Mutating a minibinder against D,D-heptose 1,7-bisphosphate phosphatase

The target, D,D-heptose 1,7-bisphosphate phosphatase: MNLAVFLDRDGVITRDPPHFAHRIDQLEIIPNSAEAIRILNENGFKVVVVSNQSGVARGYYLERDIGVFNQAMEKELKNKGAFIDAIYYCPHHPEGKIEKYRIDCDCRKPKPGMFKRAEKDLNLDLKQSFMVGDKLTDVGAGYNAGCKPILVLTGHGKDEFKKVDKMSIKPNYVSKDLYDSIKIITNRGDY

The starting binder, 65 residues long: MDKSKFELSDTIYLFKKDDDYGVIQFNKNGIASRIRVKKEEVEELKKFLEEYGKKHGINVYIDLD

Predicted starting complex, target first:
């Protein structure tokens, strides 16, 4: 079985601009995120992106716009020697304006549907895998999937961290950014 | 071939982009996926997907150029 590091895209790998990242001109890699991913690649982890993309359901952009944005992101990562093993996204929202995507699905975080699909597709040991996100919904998704959630303080993470004491489900770890989480994930000085 | 890796989907797309290979799957129930494929696995996967598509009546698109 393989080990994975699940990553949110916005606020973890890429900056999270107002009004949903979907255009190539909005694409900005967070400093050292590409190097973090390269280190994960070199350590044999499957790097798996799991993102809620409710902008599709809300009518802000199309599924193909997600594909174009993700391809541009992967090209920038590749220029720094990093790659993503798989990308999963959920285009749904129960209150979406676009009828096709107005669905209360099992894939929208904090539900674990994308993680369960990745487990099957990539033969993953979820119990020994990690979820890195900037929101408590990411922490909840990781927990619900049986992964080890890490909250990063990039993106929304600082504001989300202020709410942690009120939550029954807490992150196993908190890190400054994706790069800082590498020492936890690779077990460098954490055991 | 064990089809457990491929959920029944509306469409499966095997593609090459630059030096990387991948499979895209679109599913009615909302999970879209792109999975990286190793170069050495591409020919065997192509044969499998073509047979799988015929057997299950789903669209399989091969774009390796």
């Amino acid at each position: 079985m393989n080990l994975a590091v699940f990553l949110d895209r916005d606020g973890v790998i890429t900056r999270d601009p107002p009004h949903f990242a979907h255009r190539i001109d909005q694409l900005e890699i967070i400093p050292n995120s590409a190097e973090a991913i390269r280190i994960l690649n070199e350590n044999g982890f499957k790097v798996v992106v799991v993102s809620n993309q409710s902008g599709v359901a809300r009518g802000y952009y199309l599924e193909r716009d997600i594909g174009v944005f993700n391809q541009a992101m992967e090209k920038e990562l590749k220029n720094k020697g990093a790659f993503i093993d798989a990308i999963y996204y959920c285009p749904h929202h129960p209150e979406g304006k676009i009828e096709k995507y107005r669905i209360d699905c099992d894939c929208r975080k904090p539900k674990p549907g994308m993680f369960k699909r990745a487990e099957k597709d990539l033969n993953l040991d979820l119990k020994q895998s990690f979820m890195v996100g900037d929101k408590l919904t990411d922490v909840g998704a990781g927990y619900n999937a049986g992964c080890k959630p890490i909250l990063v303080l990039t993106g929304h993470g600082k504001d989300e961290f202020k709410k942690v004491d009120k939550m029954s489900i807490k992150p196993n770890y908190v890190s400054k950014d994706l790069y800082d989480s590498i020492k936890i994930i690779t077990n460098r000085g954490d055991y | 071939m064990d089809k457990s890796k491929f959920e029944l989907s509306d469409t499966i797309y095997l593609f090459k982009k630059d030096d990387d290979y991948g499979v895209i799957q679109f599913n009615k129930n909302g999970i879209a996926s792109r999975i990286r494929v190793k170069k050495e696995e591409v020919e065997e996967l192509k044969k499998f997907l073509e047979e799988y598509g015929k057997k299950h009546g789903i669209n399989v698109y091969i774009d390796l150029d």

The site centred on a target strand running from A86 to Y89, flanked by helices carrying E74 and K78, and R117 and D121. The binder's third strand lay along it, with A32, R34 and R36 making backbone hydrogen bonds to target Y89, I87 and D85, respectively. Nearby, binder D20 formed a salt bridge with target K78.

All structures and outcomes here were computed, and none was measured. Each variant was built on and compared with the baseline, the best design up to that point.

The first variant was A32F/R36F. Besides their backbone bonds, A32 had packed against target Y89, and R36 against target F83 and D85. The variant was a poorer predicted binder, and the model could not place it reliably. Bulky rings may have crowded the paired strands, though neither mutation was tested alone.

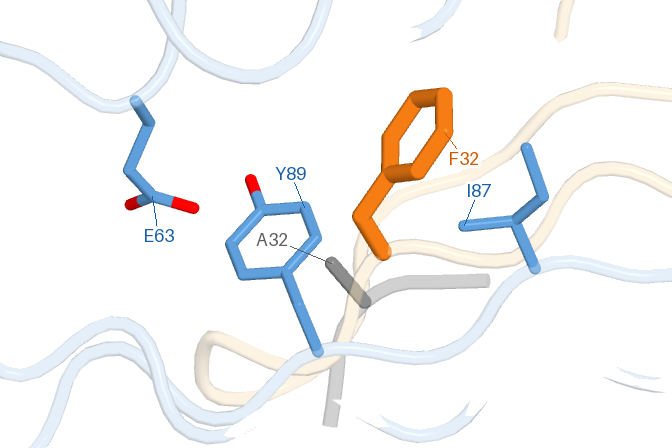
A32F is shown beside target E63, I87 and Y89, with the old side chain in gray, the new one in orange and target residues in blue. These views use one predicted model apiece and draw its polar contacts as dashes; the text follows the consensus of the predictions, so the two can differ.

R34F/I35V changed the middle of the same strand, where R34 had formed a salt bridge with target E74 and I35 had rested against target D121. By the model, this variant was less likely to bind. With no dependable pose to inspect, losing the charge pair and shortening the neighbouring side chain were both plausible causes.

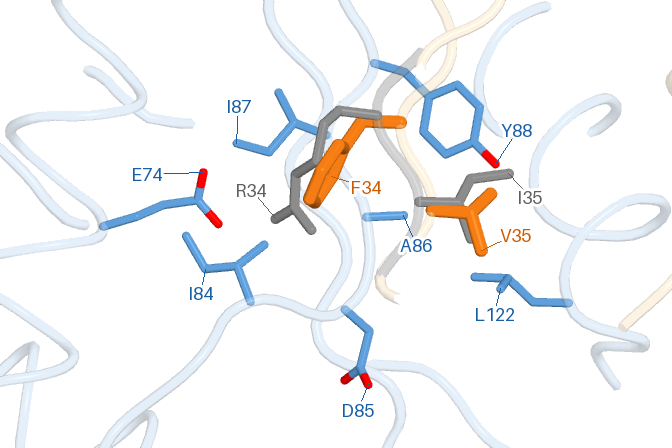
R34F/I35V is laid onto the baseline pose near target E74, I87 and Y88.

In D19W/A32G, a loop aspartate that had only grazed target K78 became tryptophan, and the alanine against target Y89 lost its methyl group. The result was a far better predicted binder and became the baseline. W19 packed against target E74, K75 and K78, while G32 kept the backbone bond to Y89. Binder N27 gained a hydrogen bond to target E63, and binder K28 engaged target R117 as binder Q25 let go of it. The indole may have covered the helix's long side chains, and glycine may have let the strands settle together, but their contributions could not be separated.

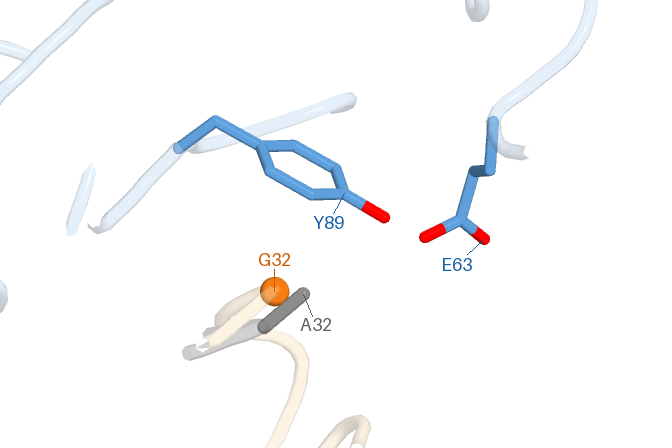
A32G is shown with target E63 and Y89.

Next came I31R/R34W. In the new baseline, I31 sat among target Y88, C107, M114 and R117, and R34 lay against target Q71, E74 and I87. The model rated the variant far less likely to bind and found no trustworthy pose. A positive charge in a largely nonpolar patch beside R117 was probably unwelcome, and the tryptophan could also have interfered.

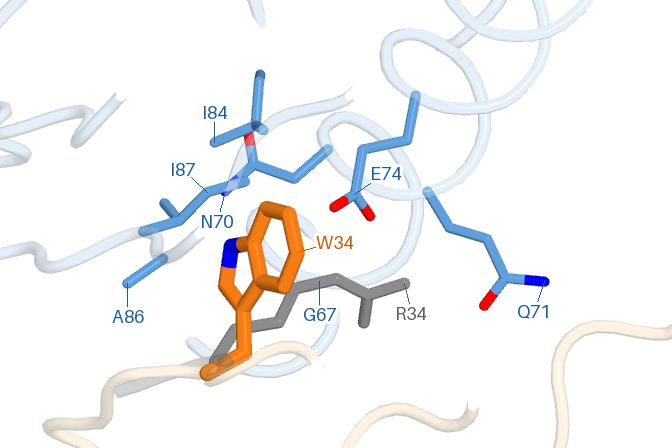
R34W is laid onto the baseline pose near target Q71, E74 and I87.

W19D/R34F removed the tryptophan lying on target E74, K75 and K78, along with the arginine paired with E74. This made a much poorer predicted binder. D19 had no lasting contact, while F34 kept the backbone bond to target I87 and packed against it and target I66, G67 and Y89. A ring could therefore fit at position 34, but its packing apparently did not make up for the contacts lost around E74.

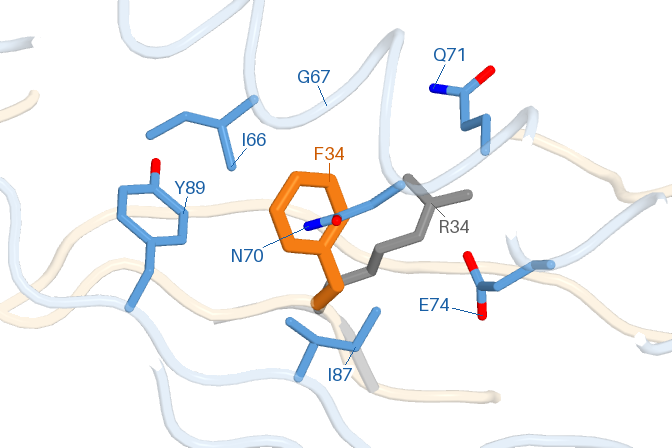
R34F is shown among target I66, G67, E74, I87 and Y89.

F15L/I31A shrank two side chains: F15, which had just brushed target Q71, and I31, in the patch around target Y88 and M114. Binding became far less likely by the model, which gave no reliable placement. Alanine probably left that patch underfilled, although F15 might also have supported the binder's own fold.

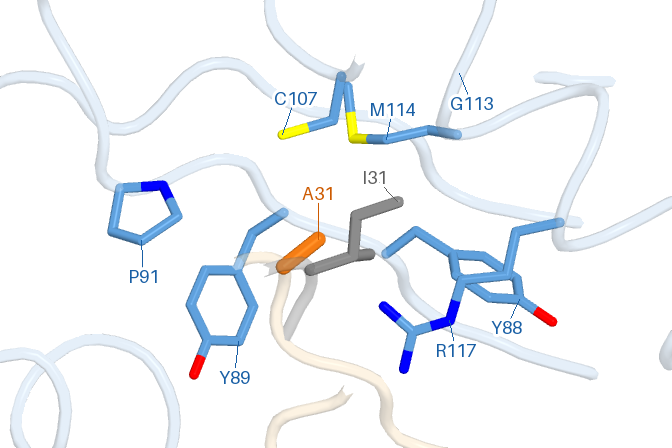
I31A is shown with target Y88, C107, M114 and R117.

K28L replaced a second-strand lysine that had packed against target R117 and bonded to it through the backbone. The variant was a poorer predicted binder. L28 kept both interactions and binder W19 reached target Q71, but binder K5 and I35 lost their hold on target D121. The local contacts did not explain the decline.

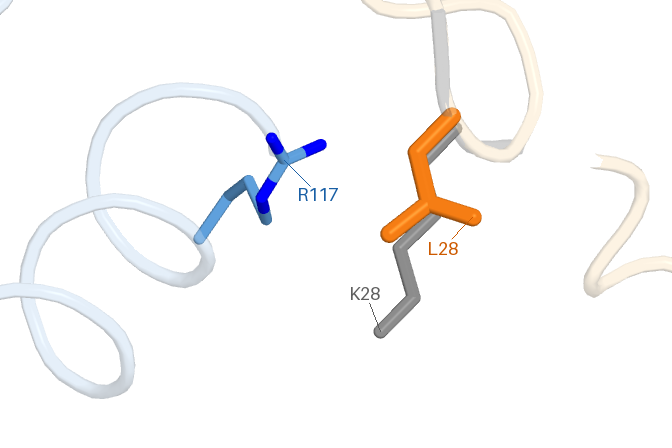
K28L is shown beside target R117.

K17F, on the first strand, exchanged a lysine that had formed a salt bridge with target E74 for phenylalanine. By the model it was more likely to bind, and it became the baseline. F17 packed against target Q71, E74, K75 and K78. Binder W19 gave up K75 and K78, while binder D18 packed against both and gained a salt bridge to K75. Even charged side chains have nonpolar stems, and covering these with a ring, with an acid nearby for the lysine tips, seemed to outweigh the lost charge pair.

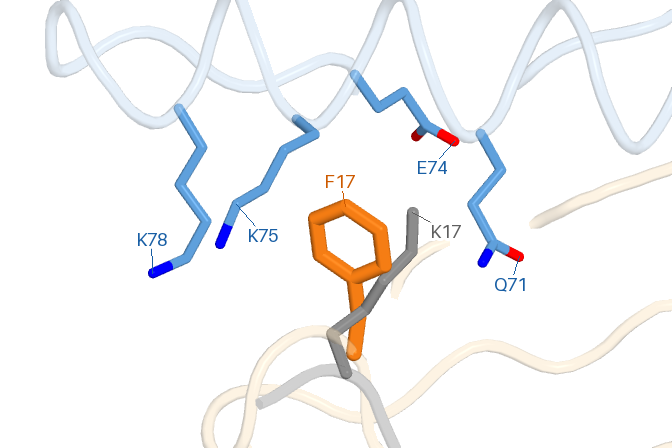
K17F is shown against target Q71, E74, K75 and K78.

K5I/R34Q altered K5, a loop residue hydrogen bonded to the backbone of target D121, and R34, the partner of target E74. A far poorer predicted binder resulted. I5 made no steady contact, and Q34 kept its bond to target I87 but turned toward target G67 and N70. Binder D18 and Y21 also lost packing on target K78. Isoleucine cannot donate a side-chain hydrogen bond, so losing that tether may have contributed to the rearrangement.

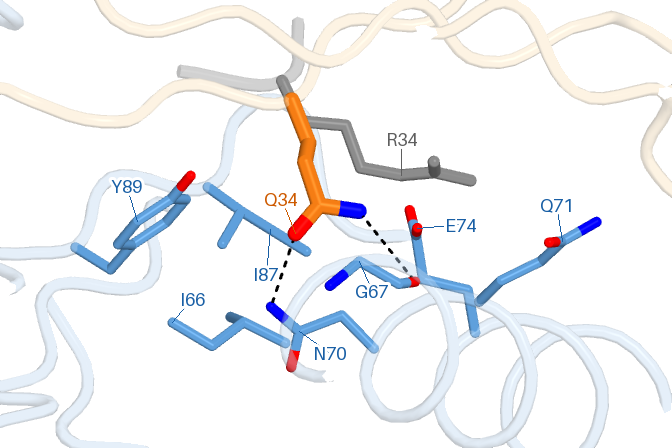
R34Q is shown among target G67, N70, E74 and I87.

F17D/R34V replaced both the ring on the target's Q71 to K78 stretch and the arginine bridging to target E74. The model judged it less likely to bind. The binder shifted, with D17 scarcely reaching Q71 and V34 packing against target G67, I87 and Y89. An acid near E74, combined with the removal of a positive charge, probably suited this helix poorly.

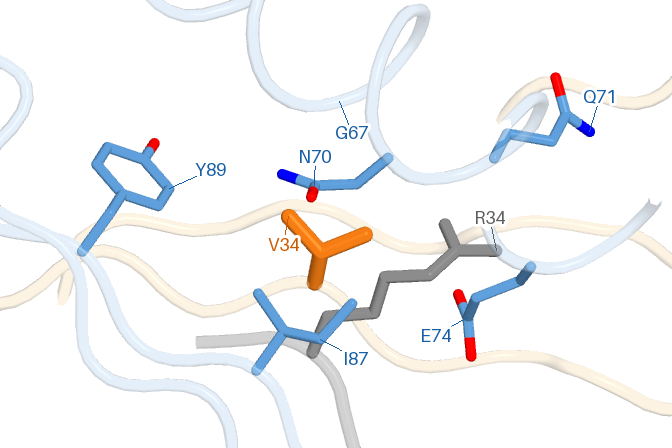
R34V is shown with target G67, E74, I87 and Y89.

S33I enlarged a third-strand serine that had touched target Y88 and hydrogen bonded to target R117. This single mutation gave a much poorer predicted binder. I33 packed against both residues but could not make the hydrogen bond, and binder K5 lost target D121. The position appeared to need a small polar group more than extra nonpolar surface.

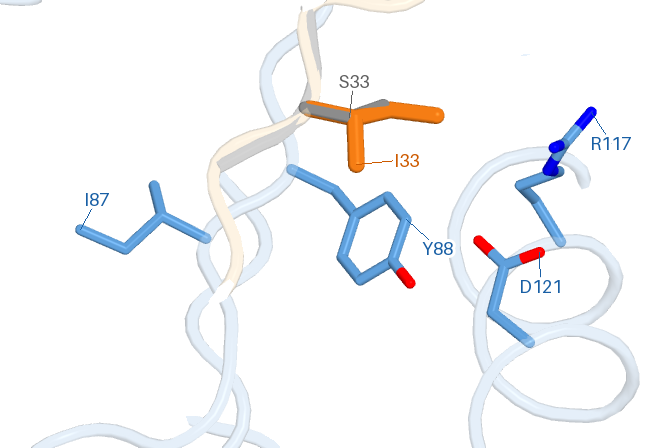
S33I is shown near target Y88, R117 and D121.

In D18Q/R36Y, both original residues had made salt bridges, D18 with target K75 and K78, and R36 with target D85. The variant was far less likely to bind, by the model, and its pose was uncertain. Neutralizing both residues may have removed attractions that helped orient the binder.

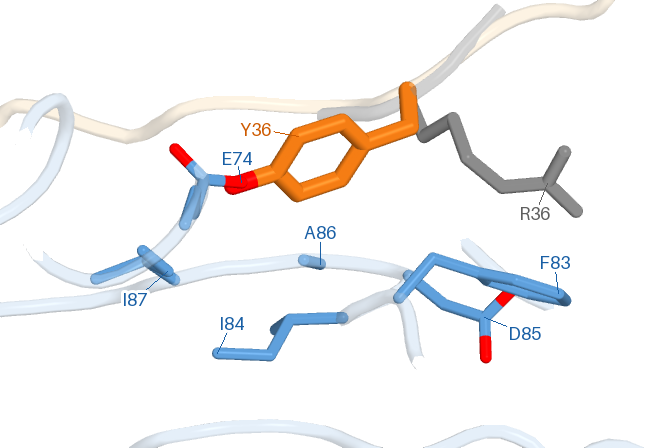
R36Y is laid onto the baseline pose near target F83, I84 and D85.

G32L/R36L put leucines at the positions whose backbones had paired with target Y89 and D85. It too was a far poorer predicted binder, with no reliable pose. As with A32F/R36F, added bulk at 32 coincided with loss of the arginine at 36, so either could have been responsible.

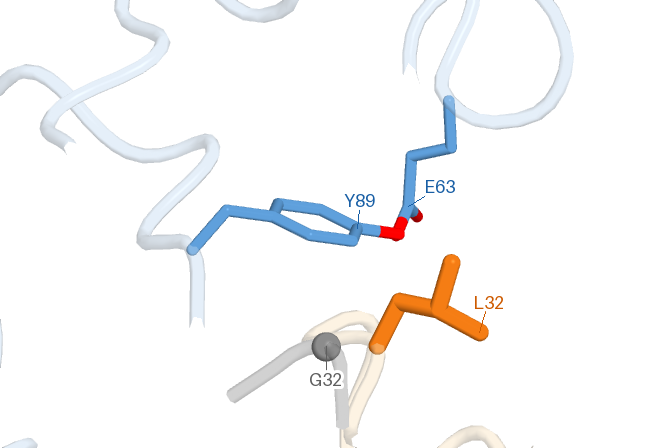
G32L is laid onto the baseline pose beside target E63 and Y89.

F17W/D18S changed the neighbouring residues that together had engaged target K75 and K78. By the model, binding was much less likely. W17 still covered target Q71, E74 and K75 but missed K78, which S18 hardly reached, and binder D20 and Y21 lost their packing there too. Keeping an aromatic ring was apparently not enough once the salt bridges from D18 were gone.

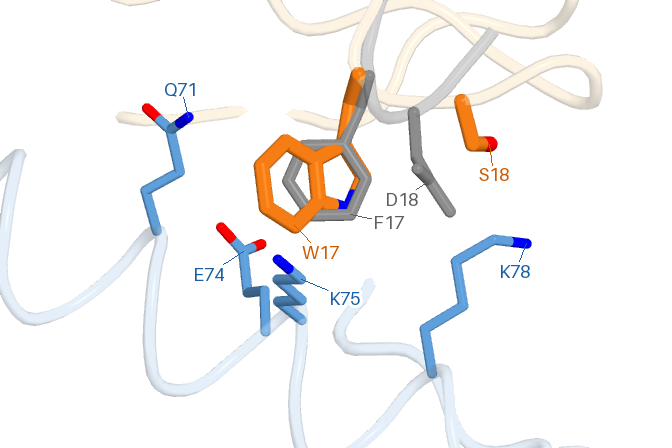
F17W/D18S is shown against target Q71, E74, K75 and K78.

I35V/R36K made conservative changes to I35, against target D121, and R36, against target F83 and D85. The pair produced a poorer predicted binder. The pose moved, V35 had no stable contact, and K36 only skimmed target E74 and I84, without the backbone bond to D85. Side-chain reach and shape seemed to matter here even with charge preserved.

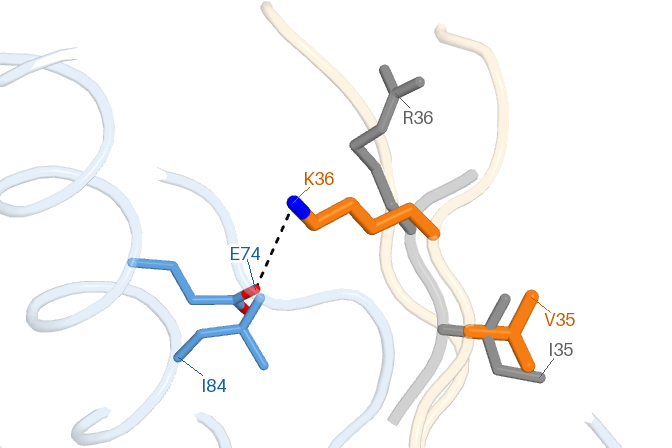
I35V/R36K is shown near target E74 and I84, with the baseline binder laid onto the new pose.

F17G/F26W removed the ring lying on the target helix around K75 and enlarged F26, which had been in marginal contact with target R117. The model found this variant far less likely to bind. G17 made no persistent contact, binder D18 lost its salt bridge to K75, and W26 only grazed target E63 and Y89. The larger ring seemed to offer little in return for uncovering the helix.

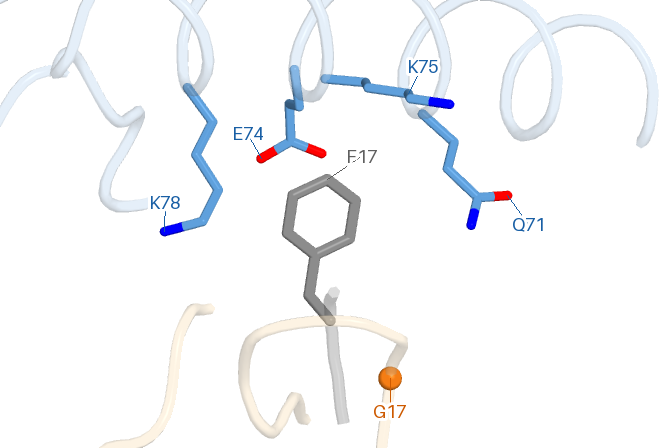
F17G is shown with target Q71, E74, K75 and K78.

Q25R/R34Q changed a second-strand glutamine that no longer had a steady target contact, along with the arginine paired with target E74. This was a better predicted binder and became the baseline. Q34 hydrogen bonded to E74 and stayed paired with target I87, while R25 lightly touched target G67 and Q71. Binder Y21 gained packing on target F83, and the backbone of binder G30 bonded to target H92. Unlike in K5I/R34Q, the glutamine faced E74, suggesting that a neutral hydrogen bond could stand in for the salt bridge in a suitable context. Neither mutation could be credited alone.

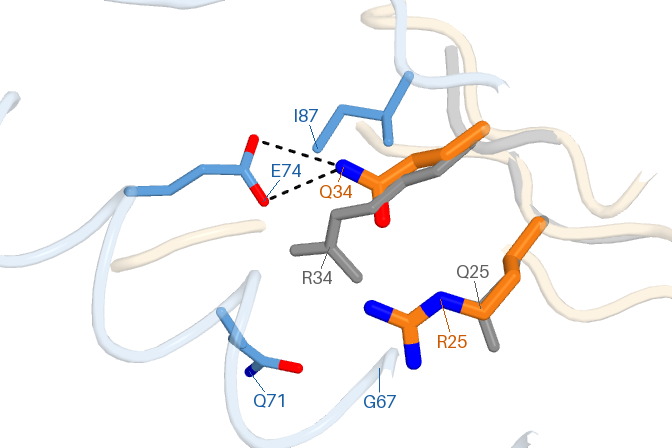
Q25R/R34Q is shown with target G67, Q71, E74 and I87.

D20E/G30A lengthened the acid paired with target K78 and added a methyl group to the loop glycine bonded to target H92. The variant was much less likely to bind, according to the model. Both interactions survived, but binder Y21 left target F83, and binder K28 came close to the like charge of target R117. These changes explained the large drop only partly, and alanine may have strained a turn that favored glycine.

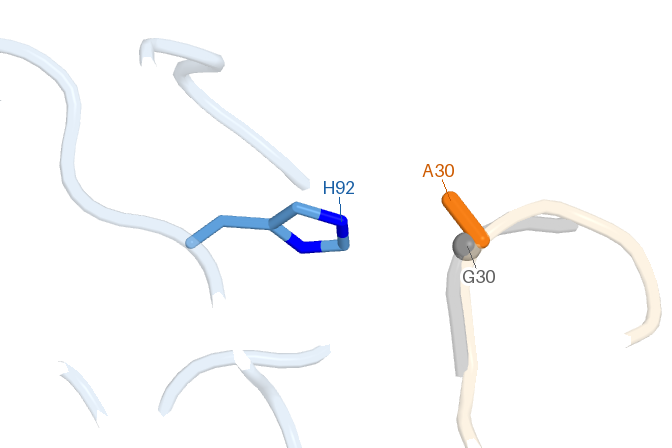
G30A is shown beside target H92.

The best design overall carried K17F/D19W/Q25R/A32G/R34Q. It was a far better predicted binder than the start, with a confidently modelled interface.

Its sequence: MDKSKFELSDTIYLFKFDWDYGVIRFNKNGIGSQIRVKKEEVEELKKFLEEYGKKHGINVYIDLD

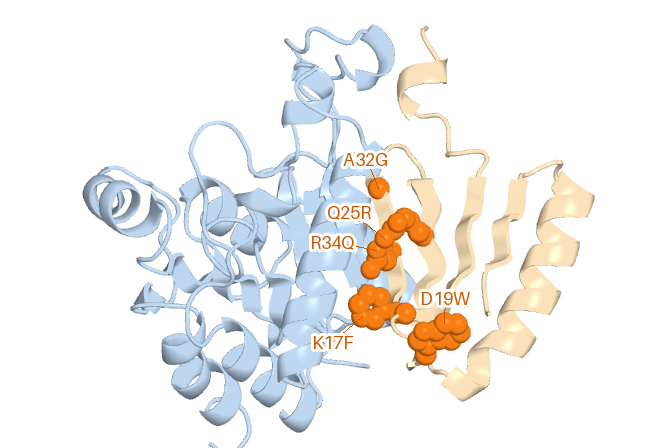
The final complex is shown with the target in pale blue, the binder in pale orange and the side chains that differ from the start as orange spheres.

The predictions favored a binder whose positions 32, 34 and 36 paired through the backbone with target Y89, I87 and D85. Along that strand, they favored isoleucine at 31 for the patch around target Y88 and M114, glycine at 32, serine at 33 for target R117, glutamine or arginine at 34 for target E74, isoleucine at 35 for target D121, and arginine at 36. On the target helix from Q71 to K78, they favored phenylalanine at binder position 17, with aspartates at 18 and 20 to meet the lysines.

The predictions disfavored bulk at binder positions 32 and 33, a charged or very small residue at 31, nonpolar replacements at 34 and 36, and removal of the ring at 17. They also favored leaving binder K28 and G30 alone. Only the preferences at 17, 28 and 33 came from single mutations, so the others, drawn from paired changes, were less certain.